# Side-chain swaps in an antibody Fv against a Sphingomonadaceae STAS domain protein

The surface covered by this antibody Fv spans neighbouring strands, their flanking loops and the C-terminal tail of a STAS domain-containing protein from Sphingomonadaceae. It presents hydrophobic side chains, exposed backbone groups and several charged residues.

Target sequence: MTSITLPERCDRAAAEALLPEMLAALGSGPLEIDARECRQIGQAMLQLLVSARQTGDGAVILPSDALSEAAALTGLADELFSGVLA

Starting Fv: VH: QVQLQQSGPRLVRPSQTLSLTCAISGDSITNRRIFWSWIRQSPSRGLEWLGRTNYSKEWDNDYAVSVKSRITVNPDTSRNQFTLQLNSVTPEDTALYYCARFVVYYGSDDDDLSYWGQGTLVTVSS VL: QSALTQPASVSGSPGQSITISCTGTSSDAGYNYYVSWYQQHPDKAPKVLLYEVSRRPSGVSSRFSGSKSGNTASLTISGLQAEDQADYHCSSIARGFTWVFGGGTKLTVL

Numbering is sequential along each chain. Each design is made from, and compared with, the baseline, meaning the best design so far. All structures, and all gains, losses and neutral effects, are computed rather than measured.

## 1. Heavy-chain p.Asp60Trp

Predicted affinity decreases sharply with p.Asp60Trp in CDR-H2. The original aspartate only grazes target Met1. The tryptophan variant cannot be placed reliably on the target, so its contacts offer no explanation.

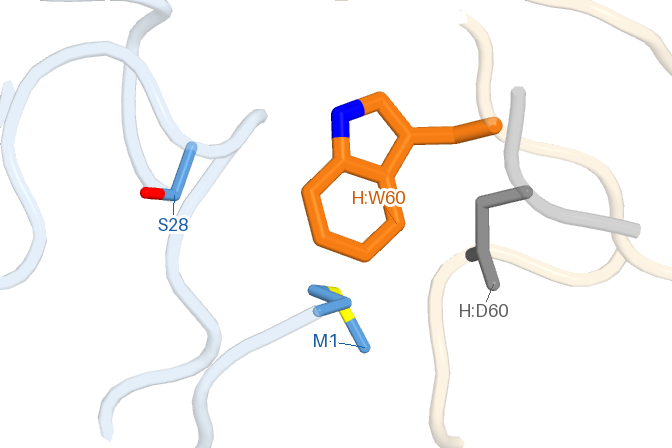
Heavy-chain p.Asp60Trp, with the old side chain in gray, the new one in orange, and target Met1 and Ser28 in blue. The close-ups each come from a single predicted structure, whose polar contacts are dashed; the text follows the consensus of the predictions, so the two can differ.

## 2. Heavy-chain p.Tyr106Val + light-chain p.Arg95Lys

The pair p.Tyr106Val + p.Arg95Lys outperforms the start in silico and becomes the baseline. In CDR-H3, tyrosine lies against target Arg53 and Gln54, whereas valine meets the tail, contacting Leu85 and forming a backbone-to-backbone hydrogen bond with Gly83. Heavy-chain Val104 also gains contact with target Val60.

In CDR-L3, lysine keeps the salt bridge to target Asp34, loses that to Glu32 and remains near the like-charged Arg36. Closer engagement of the tail may explain the gain, but neither swap is tested alone.

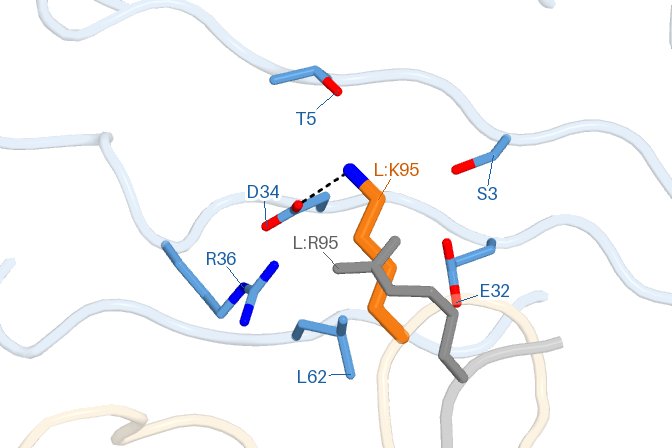
Light-chain p.Arg95Lys beside target Glu32, Asp34 and Arg36.

## 3. Heavy-chain p.Val104Gln

The CDR-H3 swap p.Val104Gln is predicted to be strongly deleterious. Valine rests on target Val60 and pairs its backbone with that of Leu85; glutamine instead contacts Pro30. Light-chain Ser36 also loses its hold on target Ala86. A longer, polar side chain probably fits this hydrophobic spot poorly.

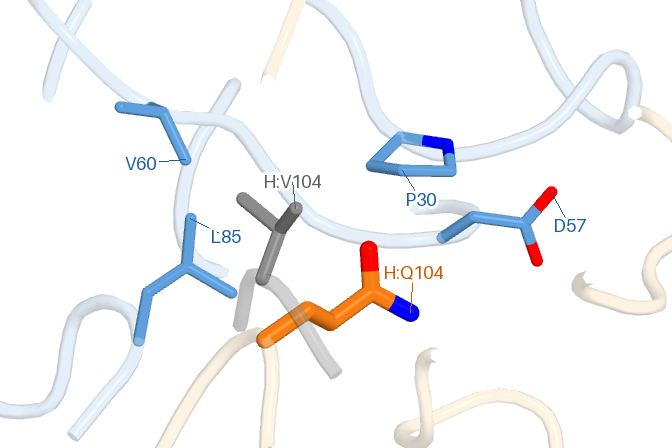
Heavy-chain p.Val104Gln with target Pro30, Val60 and Leu85.

## 4. Heavy-chain p.Lys57Asp

With p.Lys57Asp in CDR-H2, the design underperforms in silico. Lysine hydrogen-bonds to the backbone of target Ala24, while aspartate merely brushes Gly27. The short carboxylate presumably cannot replace a long hydrogen-bond donor.

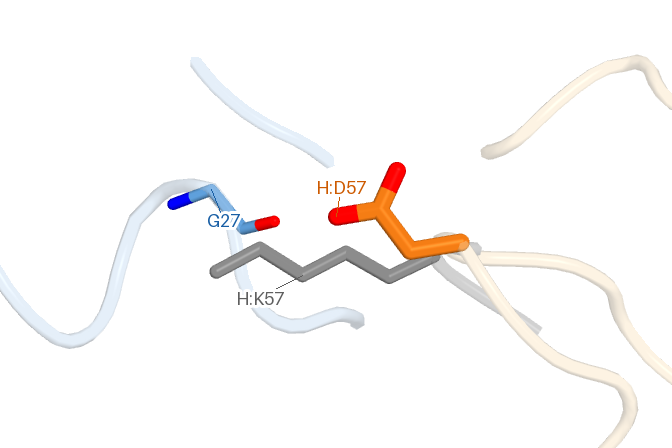
Heavy-chain p.Lys57Asp near target Gly27, with the old binder superimposed on the new pose.

## 5. Light-chain p.Ser36Trp

In CDR-L1, p.Ser36Trp is predicted to destabilize the complex. Serine hydrogen-bonds to the backbone of the target's terminal Ala86. Tryptophan bonds to the Val84 backbone instead and spreads along the tail, while light-chain Ser91 and Ile93 lose their contacts with Ala86. The large ring seems to disturb the seating of the terminus despite touching more of the tail.

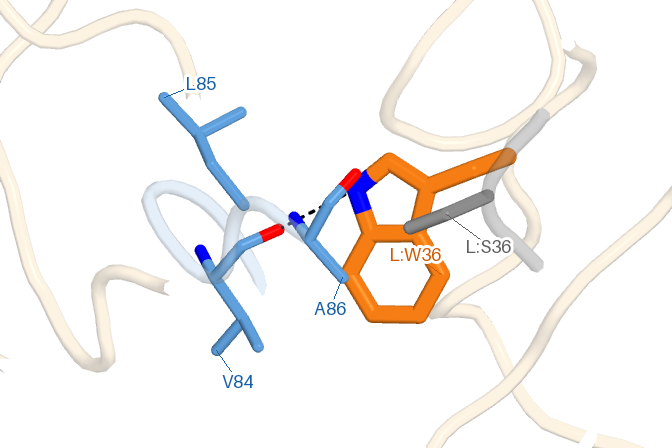
Light-chain p.Ser36Trp alongside target Val84, Leu85 and Ala86.

## 6. Heavy-chain p.Arg32Ser + p.Ser56Tyr

Combining p.Arg32Ser + p.Ser56Tyr decreases predicted affinity. In CDR-H1, serine gives up arginine's salt bridge to target Asp57 and hydrogen bond to the Gly27 backbone. In CDR-H2, tyrosine extends contact from target Ser28 to Gly29, Pro30 and Asp57, hydrogen-bonding to the last. These additions apparently fail to offset the losses, although either swap could be responsible.

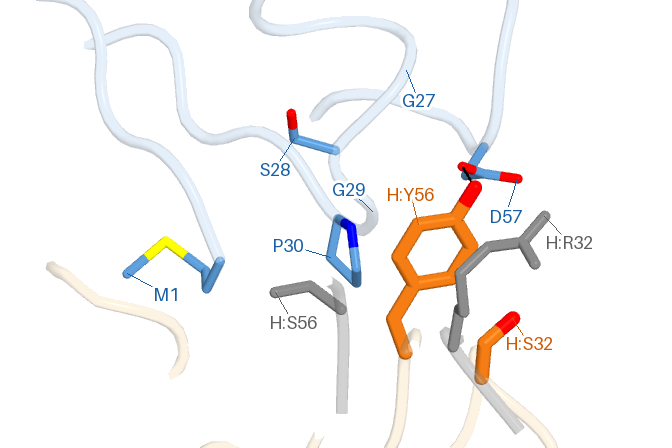
Heavy-chain p.Arg32Ser + p.Ser56Tyr with target Gly27, Ser28, Pro30 and Asp57.

## 7. Heavy-chain p.Arg33Ser + light-chain p.Ser36Arg

The design carrying p.Arg33Ser + p.Ser36Arg underperforms by a wide margin in silico. The CDR-H1 swap removes a salt bridge to target Asp57 and a hydrogen bond to the Gly56 backbone. Light-chain Arg36 retains the bond to target Ala86 and reaches Leu85, but light-chain Val48 and Ile93 lose the tail. Both the missing bridge and crowding at the terminus are plausible causes.

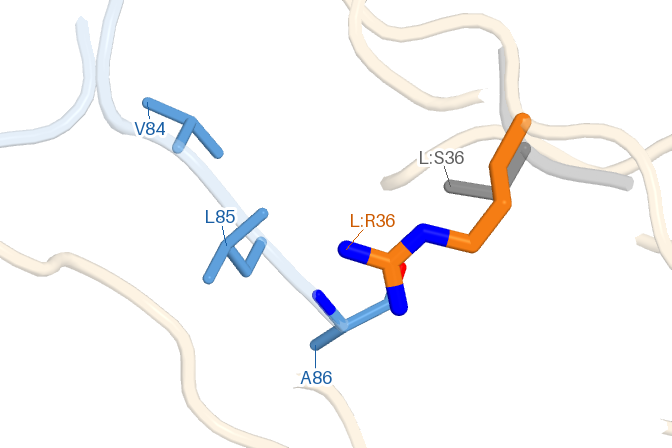
Light-chain p.Ser36Arg next to target Val84, Leu85 and Ala86.

## 8. Heavy-chain p.Tyr105Trp

The swap p.Tyr105Trp in CDR-H3 is predicted to be neutral and is not retained. Tryptophan preserves tyrosine's contacts with target Gly58 and Gly83 and adds Arg53, while light-chain Lys95 reaches target Leu62. The extra contact brings no evident advantage.

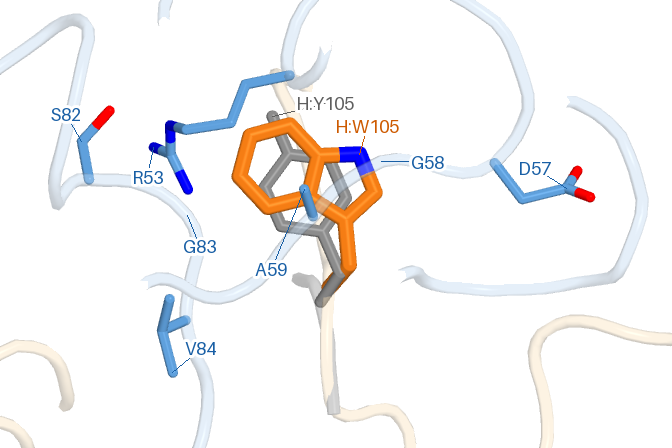
Heavy-chain p.Tyr105Trp among target Arg53, Gly58 and Gly83.

## 9. Light-chain p.Tyr34Phe

Predicted affinity decreases with p.Tyr34Phe in CDR-L1. Tyrosine hydrogen-bonds to the backbone of target Ile61 amid Val60, Phe81 and Val84. Phenylalanine keeps only the valine contacts, suggesting that the hydroxyl anchors the ring against the strand.

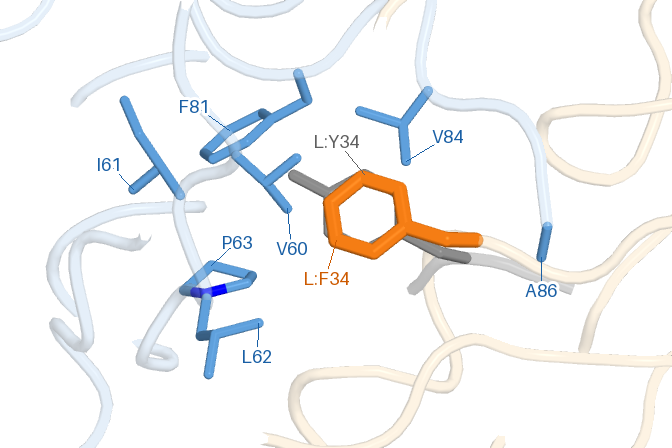
Light-chain p.Tyr34Phe with target Val60, Ile61, Phe81 and Val84.

## 10. Light-chain p.Ile93Trp

In CDR-L3, p.Ile93Trp is predicted to be deleterious. Isoleucine sits against target Ala86, whereas tryptophan finds no lasting contact, and heavy-chain Val104 loses target Val60. The ring may be too bulky for the space beside the terminus, and new polar contacts elsewhere do not compensate.

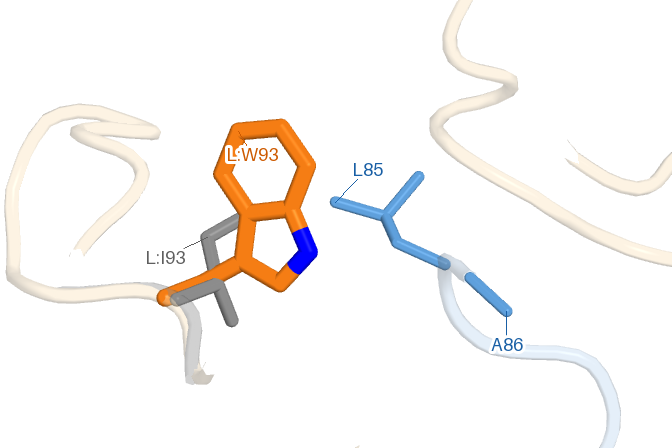
Light-chain p.Ile93Trp near target Leu85 and Ala86.

## 11. Heavy-chain p.Tyr105Phe + light-chain p.Ser36Gly

Together, p.Tyr105Phe + p.Ser36Gly leave predicted affinity about level, and the baseline stands. Phenylalanine keeps target Gly58 and exchanges Gly83 for the more hydrophobic Pro30, Ala59, Val60 and Val84. Glycine forfeits serine's hydrogen bond to target Ala86. A gain and a loss may cancel, or both swaps may matter little.

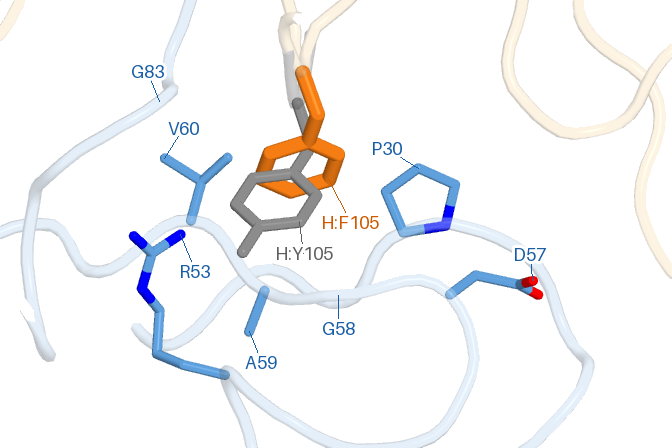
Heavy-chain p.Tyr105Phe beside target Pro30, Gly58, Ala59 and Val60.

## 12. Heavy-chain p.Tyr105Val

Predicted affinity increases with p.Tyr105Val, which is carried forward. Valine keeps the contact with target Gly58 but drops Gly83. Light-chain Lys95 gains target Leu62, as it also does in the neutral designs 8 and 11, so the contacts do not explain the improvement. A compact, β-branched residue may suit the conformation of CDR-H3 better than an aromatic one.

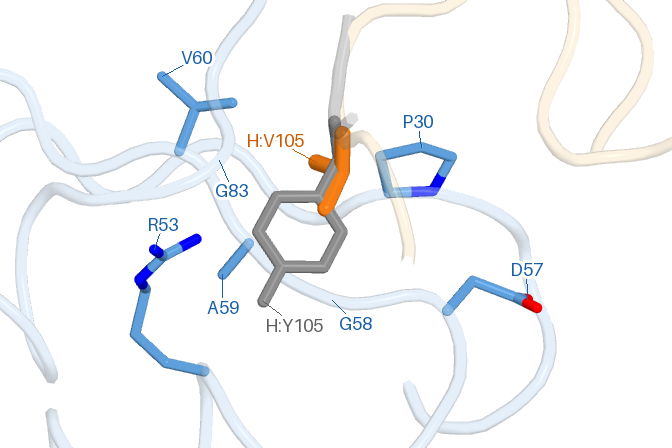
Heavy-chain p.Tyr105Val with target Gly58, Val60 and Gly83.

## 13. Light-chain p.Tyr33Glu + p.Ser91Trp

The combination p.Tyr33Glu + p.Ser91Trp is predicted to destabilize the complex severely. In CDR-L1, glutamate abandons tyrosine's contact with target Pro63. In CDR-L3, tryptophan only skims target Ala86, where serine makes a hydrogen bond. Lost ring packing and a crowded terminus could both contribute, and their effects cannot be separated.

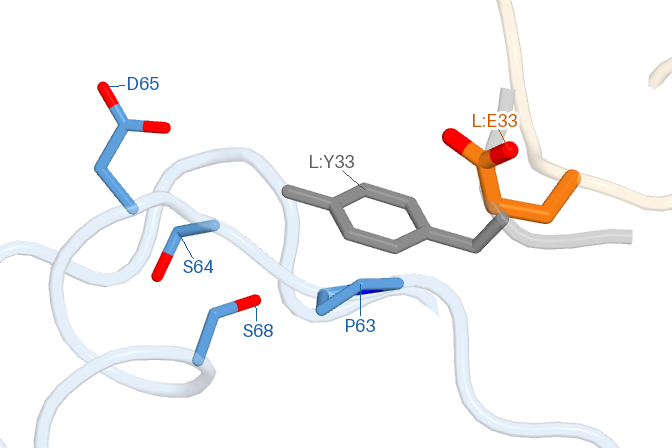
Light-chain p.Tyr33Glu near target Pro63, Asp65 and Ser68.

## 14. Heavy-chain p.Val104Phe

A large decrease in predicted affinity follows p.Val104Phe. The ring keeps valine's contacts with target Pro30 and Val60 and adds Gly58 and Ala59, but the backbone pairing with Leu85 disappears. Glutamine loses the same bond, which suggests that this CDR-H3 position needs a compact shape as well as hydrophobicity.

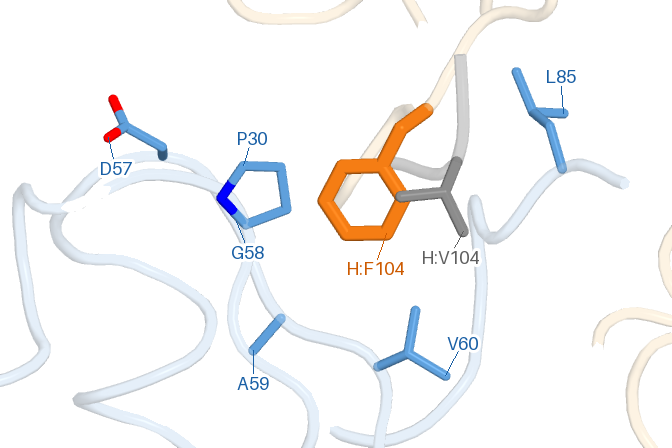
Heavy-chain p.Val104Phe among target Pro30, Gly58, Val60 and Leu85.

## 15. Heavy-chain p.Asn54Gln

The CDR-H2 swap p.Asn54Gln is predicted to be beneficial and joins the baseline. Asparagine has no persistent target contact, whereas glutamine rests against target Met1 and hydrogen-bonds to the backbones of Met1 and Ser28. Heavy-chain Ser56 also gains a bond to the target Ser28 backbone. One extra methylene apparently brings the same amide within reach.

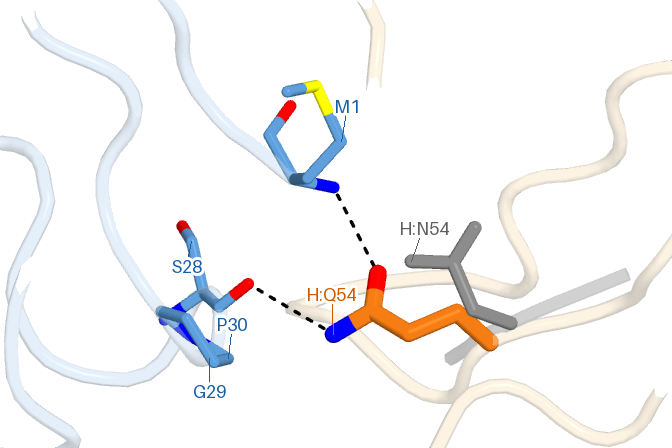
Heavy-chain p.Asn54Gln beside target Met1, Ser28, Gly29 and Pro30.

## 16. Heavy-chain p.Val104Met + light-chain p.Ser91Phe

With p.Val104Met + p.Ser91Phe, the design greatly underperforms in silico. Methionine preserves valine's contacts, including the backbone bond, and adds target Met1. Phenylalanine trades serine's hydrogen bond to target Ala86 for contact with Leu85. The Fv shifts on the target, and heavy-chain Gln54 loses its hydrogen bonds. Added bulk probably drives the shift, but neither swap can be singled out.

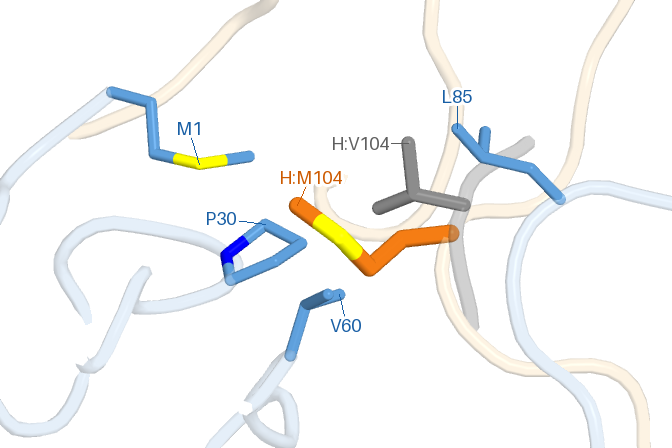
Heavy-chain p.Val104Met with target Met1, Pro30, Val60 and Leu85.

## 17. Heavy-chain p.Arg33Ser

On its own, p.Arg33Ser is predicted to be neutral and is not adopted. Arginine here leans on target Asp57 without a salt bridge, and serine makes only glancing contact with Pro30 and Asp57. This points to light-chain Arg36 as the main liability in design 7, although that earlier baseline still has the bridge to lose.

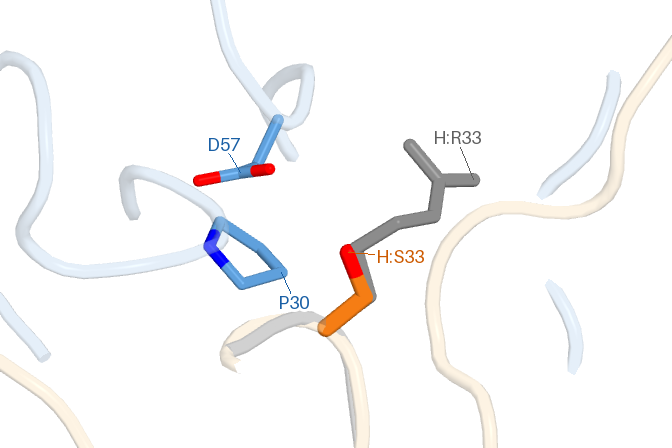
Heavy-chain p.Arg33Ser near target Pro30 and Asp57.

## What the predictions favor

The best overall is design 15, carrying heavy-chain p.Asn54Gln + p.Tyr105Val + p.Tyr106Val and light-chain p.Arg95Lys. It far outperforms the start in silico, and its interface is modelled with confidence.

Final Fv: VH: QVQLQQSGPRLVRPSQTLSLTCAISGDSITNRRIFWSWIRQSPSRGLEWLGRTQYSKEWDNDYAVSVKSRITVNPDTSRNQFTLQLNSVTPEDTALYYCARFVVVVGSDDDDLSYWGQGTLVTVSS VL: QSALTQPASVSGSPGQSITISCTGTSSDAGYNYYVSWYQQHPDKAPKVLLYEVSRRPSGVSSRFSGSKSGNTASLTISGLQAEDQADYHCSSIAKGFTWVFGGGTKLTVL

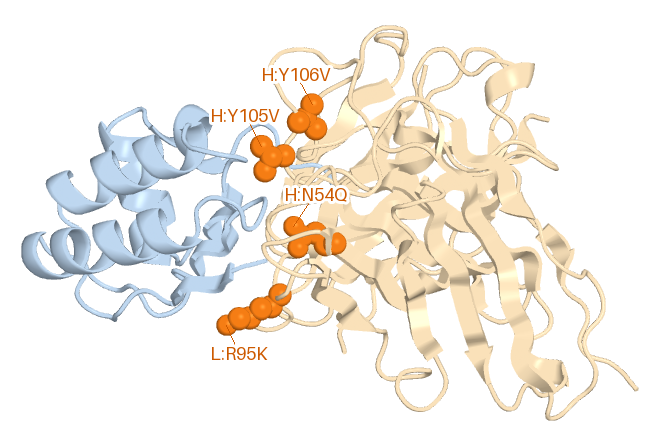
The whole final complex, with the target in pale blue, the Fv in pale orange and side chains that differ from the start as orange spheres.

The predictions favor a binder that holds the target's tail through backbone hydrogen bonds and compact side chains. Valines suit heavy-chain positions 104 to 106, with Val104 covering target Pro30 and Val60 while pairing with Leu85. Around target Ala86, the models prefer small residues at light-chain positions 36 and 91 and aliphatic isoleucine at 93, though the evidence for 91 comes only from paired swaps.

Elsewhere, they favor donors long enough to reach exposed target backbone: light-chain Tyr34 to Ile61, heavy-chain Gln54 to Met1 and Ser28, and heavy-chain Lys57 to Ala24. Heavy-chain position 33 appears more tolerant. The changes to avoid are removing those donors, placing tryptophan at heavy-chain position 60, and adding bulk at heavy-chain position 104 or around the target's C-terminus, even when the larger residue touches more of the target.